The target is a DUF177 domain-containing protein from Paenibacillus.

Target sequence: MMRLHLKDLVQKGHAVQLQEDMPLDAAFAGRSDIVAHGPVHVELHAQHEDGIVKVGGTLAVDLELSCSRCLSHVRQKLELPFQEGFALQPVAGADPEEDIHVVNEDTVELAPFIEENVVVGLPYISLCQDDCQGLCPVCGANRNQHDCGCKQEKIDPRLAGLADFFKEQ

Starting minibinder sequence: SREAQMYLIRRLMKQLRLQVEMAIEKSGKSEEEKERARRRKKNFLEKLKAIFEAIKGSEERLQAFIKVLYILLQPKRFRELMRELMQ

Structure prediction before any mutation:
Amino acid sequence: MMRLHLKDLVQKGHAVQLQEDMPLDAAFAGRSDIVAHGPVHVELHAQHEDGIVKVGGTLAVDLELSCSRCLSHVRQKLELPFQEGFALQPVAGADPEEDIHVVNEDTVELAPFIEENVVVGLPYISLCQDDCQGLCPVCGANRNQHDCGCKQEKIDPRLAGLADFFKEQ
Amino acid sequence: SREAQMYLIRRLMKQLRLQVEMAIEKSGKSEEEKERARRRKKNFLEKLKAIFEAIKGSEERLQAFIKVLYILLQPKRFRELMRELMQ
Repeated sequence: MMRLHLKDLVQKGHAVQLQEDMPLDAAFAGRSDIVAHGPVHVELHAQHEDGIVKVGGTLAVDLELSCSRCLSHVRQKLELPFQEGFALQPVAGADPEEDIHVVNEDTVELAPFIEENVVVGLPYISLCQDDCQGLCPVCGANRNQHDCGCKQEKIDPRLAGLADFFKEQ
Repeated sequence: SREAQMYLIRRLMKQLRLQVEMAIEKSGKSEEEKERARRRKKNFLEKLKAIFEAIKGSEERLQAFIKVLYILLQPKRFRELMRELMQ
């Protein structure tokens, strides 16, 4: 469990290193384009500075993604920076854009914050390559590998079946 | 909602800043080059913040800004941004 003893860090002024592999399945559950994920490798350091316990480091996870355009699977190593601040009382003059979490307990669980940072840091759209051409809507060919030559027409799939039926030779 | 949009924007802008900072530190460039990139990063982020402040009264414009932030975090656009910051 990734837990910080804030009061201890404030009083003693030492640095703490935290390293753990966390499943965090919930961070990935809303993304159907994430086919599989490894554990989230968490490497953090925490130290008190001027009334704020600053927690920084990196989150790393191996992902298997389904490309949003051609549906091929690709593997990606995701590395995210982590930076959060915690205080036992409000800090006057703190930068309001740095979301300093004021807590009223001597300890804080980091898992929810790690989960949120993973969720926010996931790629917005999963692509096998930057310029993926996708699948042909007519024949289903992967246009990155083949030029199928099909013409691109707007066809409702339900109507496409009817159009074929009514096309006589 | 506007509240959810503004929260997401703050978190996305933080993520963008942190990823740029990490890319600068991992760049292998000289300390002089890194410091120039940090100044350019600061100027770029201040421009984004000014845009956000100007548009935060409109849900439509906030939604467009969220899309811009996501695009900047996509690998292709992020590499282009870093190229400009590090030149």

All structures here are computer models, and every effect on binding is predicted from them rather than measured.

The first mutant carries Q19Y in binder helix 1, and its predicted binding is weaker than that of the starting design. The original glutamine rests against target P81. Tyrosine keeps that contact, reaches L80 and forms a hydrogen bond to the backbone of E79. Elsewhere, however, binder Q74 loses its hydrogen bonds to the backbone of target Y124 and I125, which may outweigh the local gain. The starting design remains the incumbent, the best so far and the parent of the next mutant.

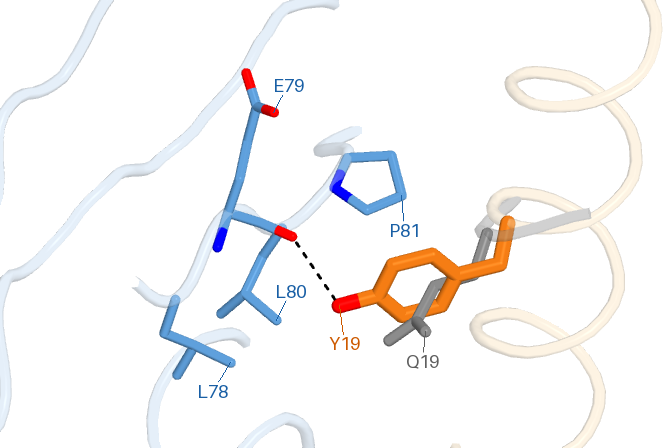
Binder substitution Q19Y beside target L78, E79, L80 and P81, with the old side chain in gray, the new one in orange and target residues in blue. These views use one predicted model apiece and draw its polar contacts as dashes; only those that persist from model to model count as bonds in the text.

M22A, a turn farther along the helix, is predicted to be tolerated, ranking about level with the incumbent. Methionine lies against target P81, whereas alanine makes no lasting contact. The binder shifts, and its L72 meets target F166. Either the methionine contributes little or the new contact compensates for it. With no gain, M22 stays.

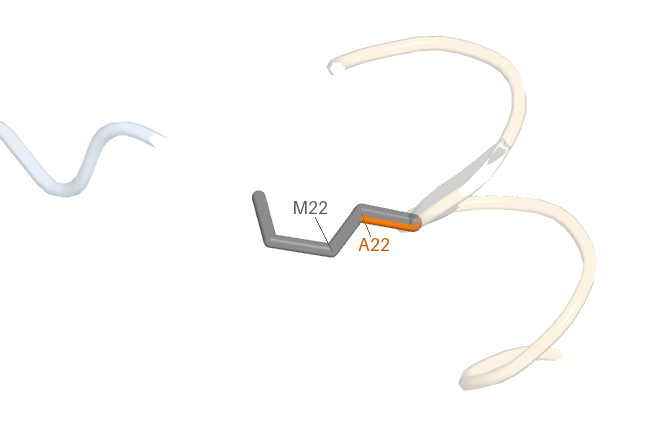
Binder substitution M22A, with the old binder superposed on the new pose and no target residue near enough to be drawn.

Predicted affinity is lower with R17D, also in helix 1. Arginine forms a salt bridge with target E98, but aspartate is short, carries the same charge as E98 and finds no stable partner. Binder Q15 gains a contact with target V120, apparently too little to replace the ion pair.

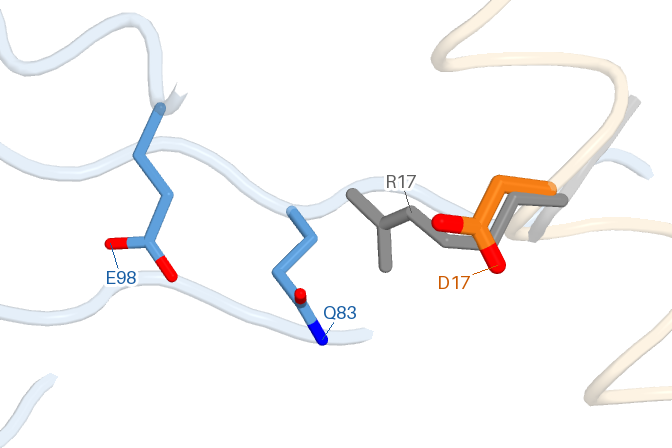
Binder substitution R17D with target Q83 and E98.

The Y7F mutant ranks worse. Near the start of helix 1, tyrosine both leans on target E116 and hydrogen-bonds to it. Phenylalanine lacks the hydroxyl and only grazes the glutamate. The pose moves, and binder Q74 loses its bond to the backbone of target Y124. The hydroxyl therefore seems to help hold the binder in position.

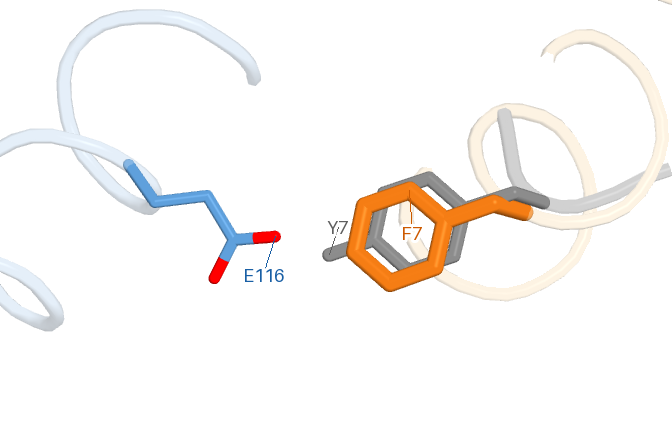
Binder substitution Y7F with target E116.

K76G, in binder helix 4, is predicted to strengthen binding. Despite its positive charge, the lysine lies against target D130 without forming a salt bridge. With glycine here, the binder backbone hydrogen-bonds to D130, and binder Q15 also comes into contact with target V120. Removing the side chain probably lets the aspartate approach the main chain. This mutant becomes the incumbent.

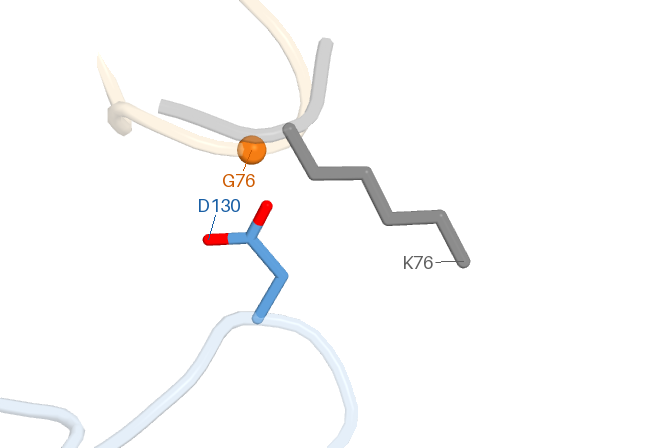
Binder substitution K76G with target D130.

At the same position, G76H is predicted to weaken binding. Histidine touches target D130 much as lysine did, and the backbone hydrogen bond disappears. Both larger residues thus suggest that access to the backbone is worth more here than side-chain contact. Glycine is retained.

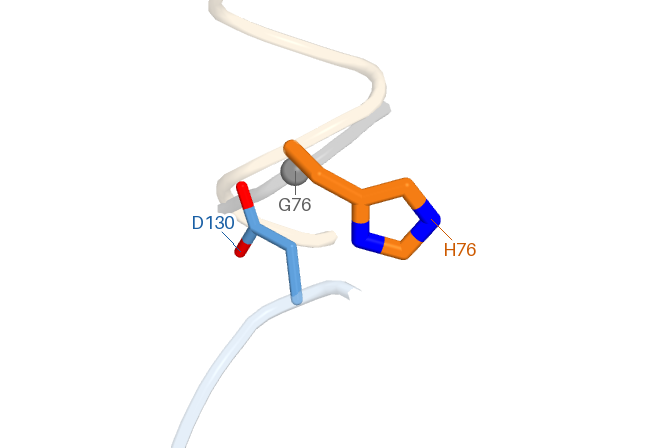
Binder substitution G76H with target D130.

Predicted binding is far weaker for L18Q+M22K. In the incumbent, these helix 1 residues together cover target P81, and L18 also touches Q83. The mutant cannot be placed on the target with confidence, so its contacts are unknown. Making this nonpolar patch polar and charged plausibly spoils its fit to the proline ring. The earlier tolerance of M22A casts suspicion on L18Q, but lysine may do harm that alanine does not.

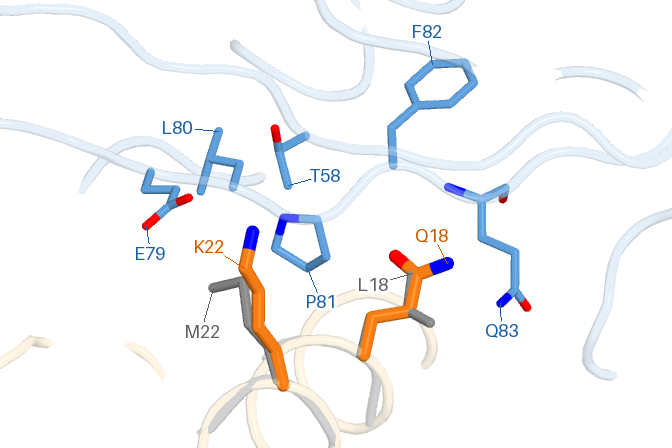
Binder substitutions L18Q+M22K, superposed on the incumbent's pose, near target T58 and E79 through Q83.

L12Y, again in helix 1, lowers predicted affinity. Leucine and tyrosine both contact target V120, and binder I71 gains a contact with target Y124, so the contacts do not explain the decline. The larger, more polar ring may simply fit less well beside the valine.

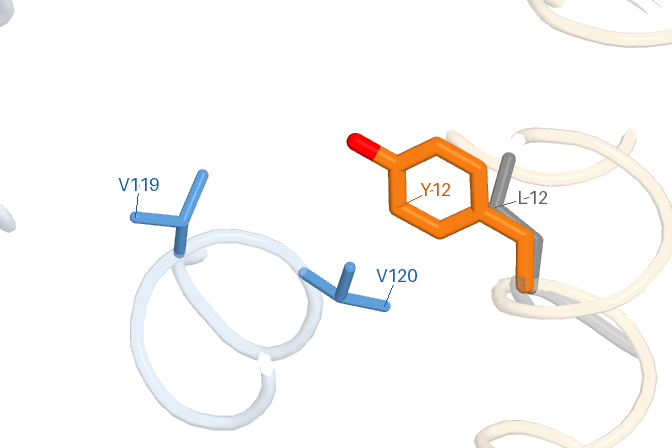
Binder substitution L12Y with target V119 and V120.

The double substitution Q74F+P75K is predicted to be damaging. From the loop before binder helix 4, Q74 lies along target Y124 and I125 and hydrogen-bonds to their backbone. Phenylalanine cannot make those bonds and touches L127 instead. At the start of helix 4, P75 only brushes target Q76, P123 and D130, and lysine retains just a faint contact with D130. The lost hydrogen bonds are a likely cause, although removing proline could also loosen the local structure.

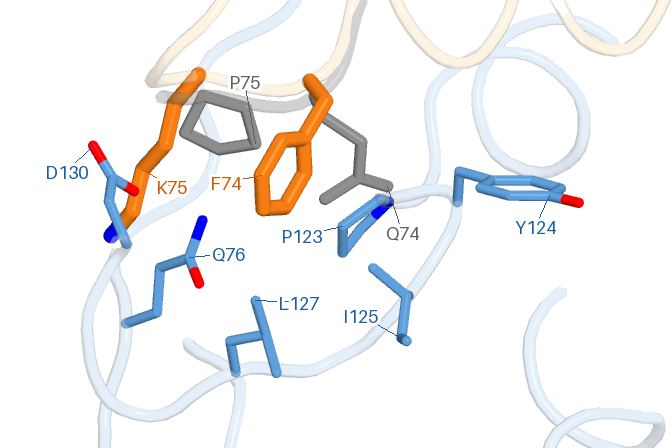
Binder substitutions Q74F+P75K with target Q76, P123, Y124, I125, L127 and D130.

With Y70R in binder helix 3, predicted binding is stronger. Both side chains rest against target Y124, so the contacts offer no clear reason. Arginine can interact favorably with an aromatic ring, and its charge may suit the many acidic residues of this site, but both explanations are conjecture. The new incumbent carries Y70R+K76G.

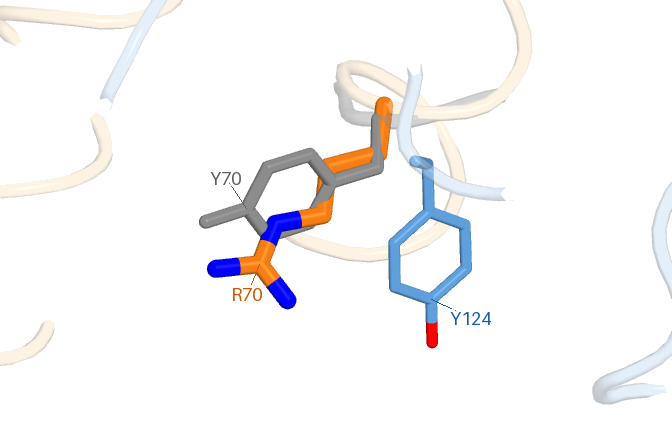
Binder substitution Y70R with target Y124.

R79D leaves predicted affinity essentially unchanged. This helix 4 arginine forms a salt bridge with target D130, and aspartate replaces it with a nearby like charge. The contrast with R17D shows that ion pairs need not be equally valuable; this one may be exposed enough for water to screen it. The incumbent keeps R79.

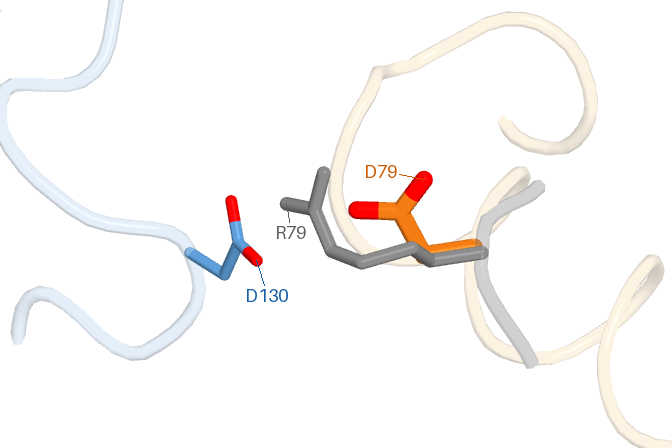
Binder substitution R79D with target D130.

M22W+Q74K ranks far worse. Tryptophan extends the methionine's contact with target P81 to T58, E79 and L80, while lysine still touches I125 but lacks the glutamine's bonds to the target backbone. The binder shifts, losing the salt bridge from its K26 to target E79 and the close fit of its K14 against target Q83. The bulky ring may displace helix 1 just as the loop loses its anchor, though the two effects cannot be separated.

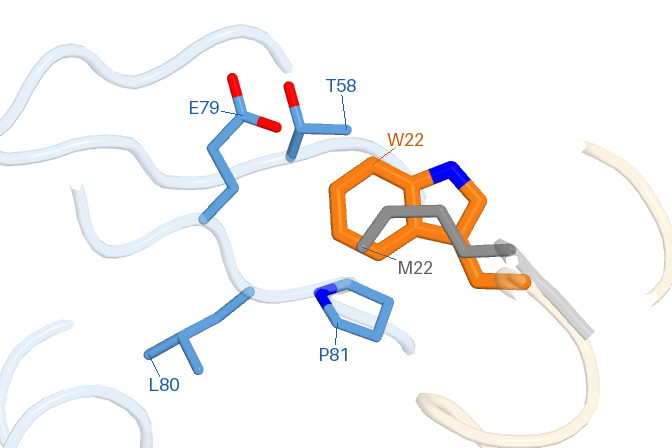
Binder substitution M22W, from the double mutant, with target T58, E79, L80 and P81.

The single substitution M22F makes little difference to predicted binding. Phenylalanine keeps target P81 and adds T58 and E79, while binder K14 again loses its close fit against target Q83. Since alanine, methionine and phenylalanine rank alike, extra contact area at this position appears to bring no net benefit. M22 is kept.

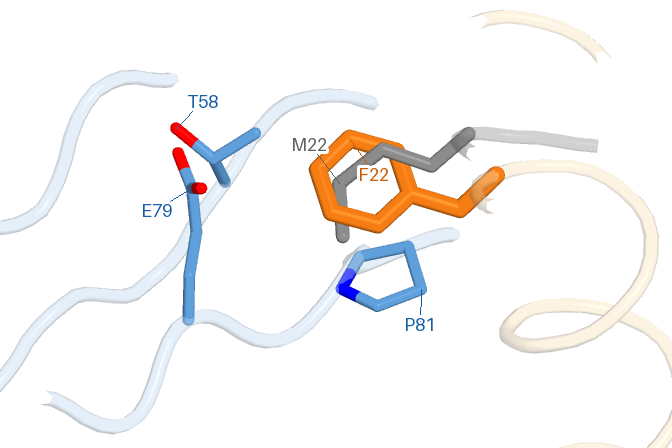
Binder substitution M22F with target T58, E79 and P81.

Q15M+K26R, both in helix 1, is predicted to be advantageous. Glutamine 15 touches only target V120, whereas methionine reaches P81, N117, V120 and G121. Its flexible, nonpolar chain seems well suited to this largely nonpolar surface. At position 26, arginine preserves the lysine's salt bridge with target E79. The contacts point toward methionine, but neither substitution is tested alone. Both pass into the incumbent.

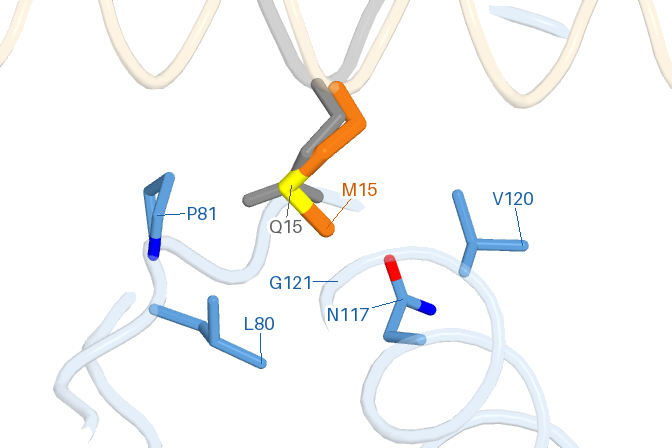
Binder substitution Q15M, from the double mutant, with target L80, P81, N117, V120 and G121.

Predicted affinity is far lower for R11Y+Q74Y, which yields no reliable model of the complex. In the incumbent, R11 of helix 1 forms salt bridges with target E84, D99 and E116, and Q74 bonds to the backbone of Y124 and I125. Tyrosine has neither the arginine's charge nor the glutamine's amide, so the mutant probably gives up both anchors, in unknown proportion. The incumbent stands.

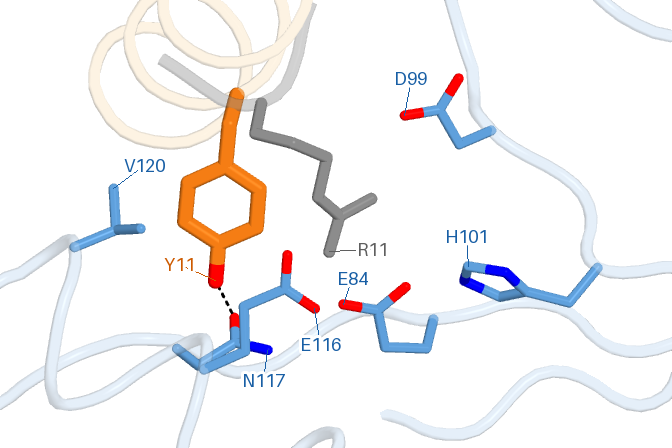
Binder substitution R11Y, from the double mutant, with target E84, D99, H101, E116, N117 and V120.

The best design overall is thus Q15M+K26R+Y70R+K76G. It ranks far better than the starting design, and its interface is modelled with confidence.

Final sequence: SREAQMYLIRRLMKMLRLQVEMAIERSGKSEEEKERARRRKKNFLEKLKAIFEAIKGSEERLQAFIKVLRILLQPGRFRELMRELMQ

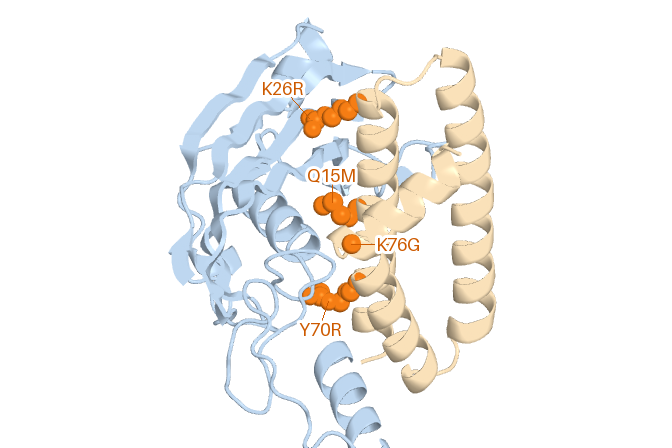
The final complex, with the target in pale blue, the binder in pale orange and the side chains that differ from the start as orange spheres.

Against this target, the predictions favor a first helix that presents positive charges to acidic residues. Binder R10 pairs with target D99, R11 with E84, D99 and E116, K14 with E84, R17 with E98, and R26 with E79, while K49 from helix 2 pairs with E97. Of these, only R17 is tested by reversing its charge alone, and that is unfavorable. Binder position 7 prefers tyrosine, whose hydroxyl can bond to target E116.

For the surface around target P81 and V120, the predictions favor moderately sized nonpolar side chains, as in binder L12, M15 and L18. Position 22 accepts small or fairly large nonpolar residues, but tyrosine at 12 or 19 is best avoided.

Toward target Y124, I125 and D130, the favored binder residues are arginine at 70, glutamine at 74 to bond with the target backbone, and glycine at 76 rather than a bulky residue. The charge at 79 appears to matter little. Every mutant that replaces Q74 ranks worse, although each also carries another substitution. Overall, the predictions favor preserving well-placed hydrogen bonds and the charge pairing of helix 1 over enlarging side chains simply to touch more of the target.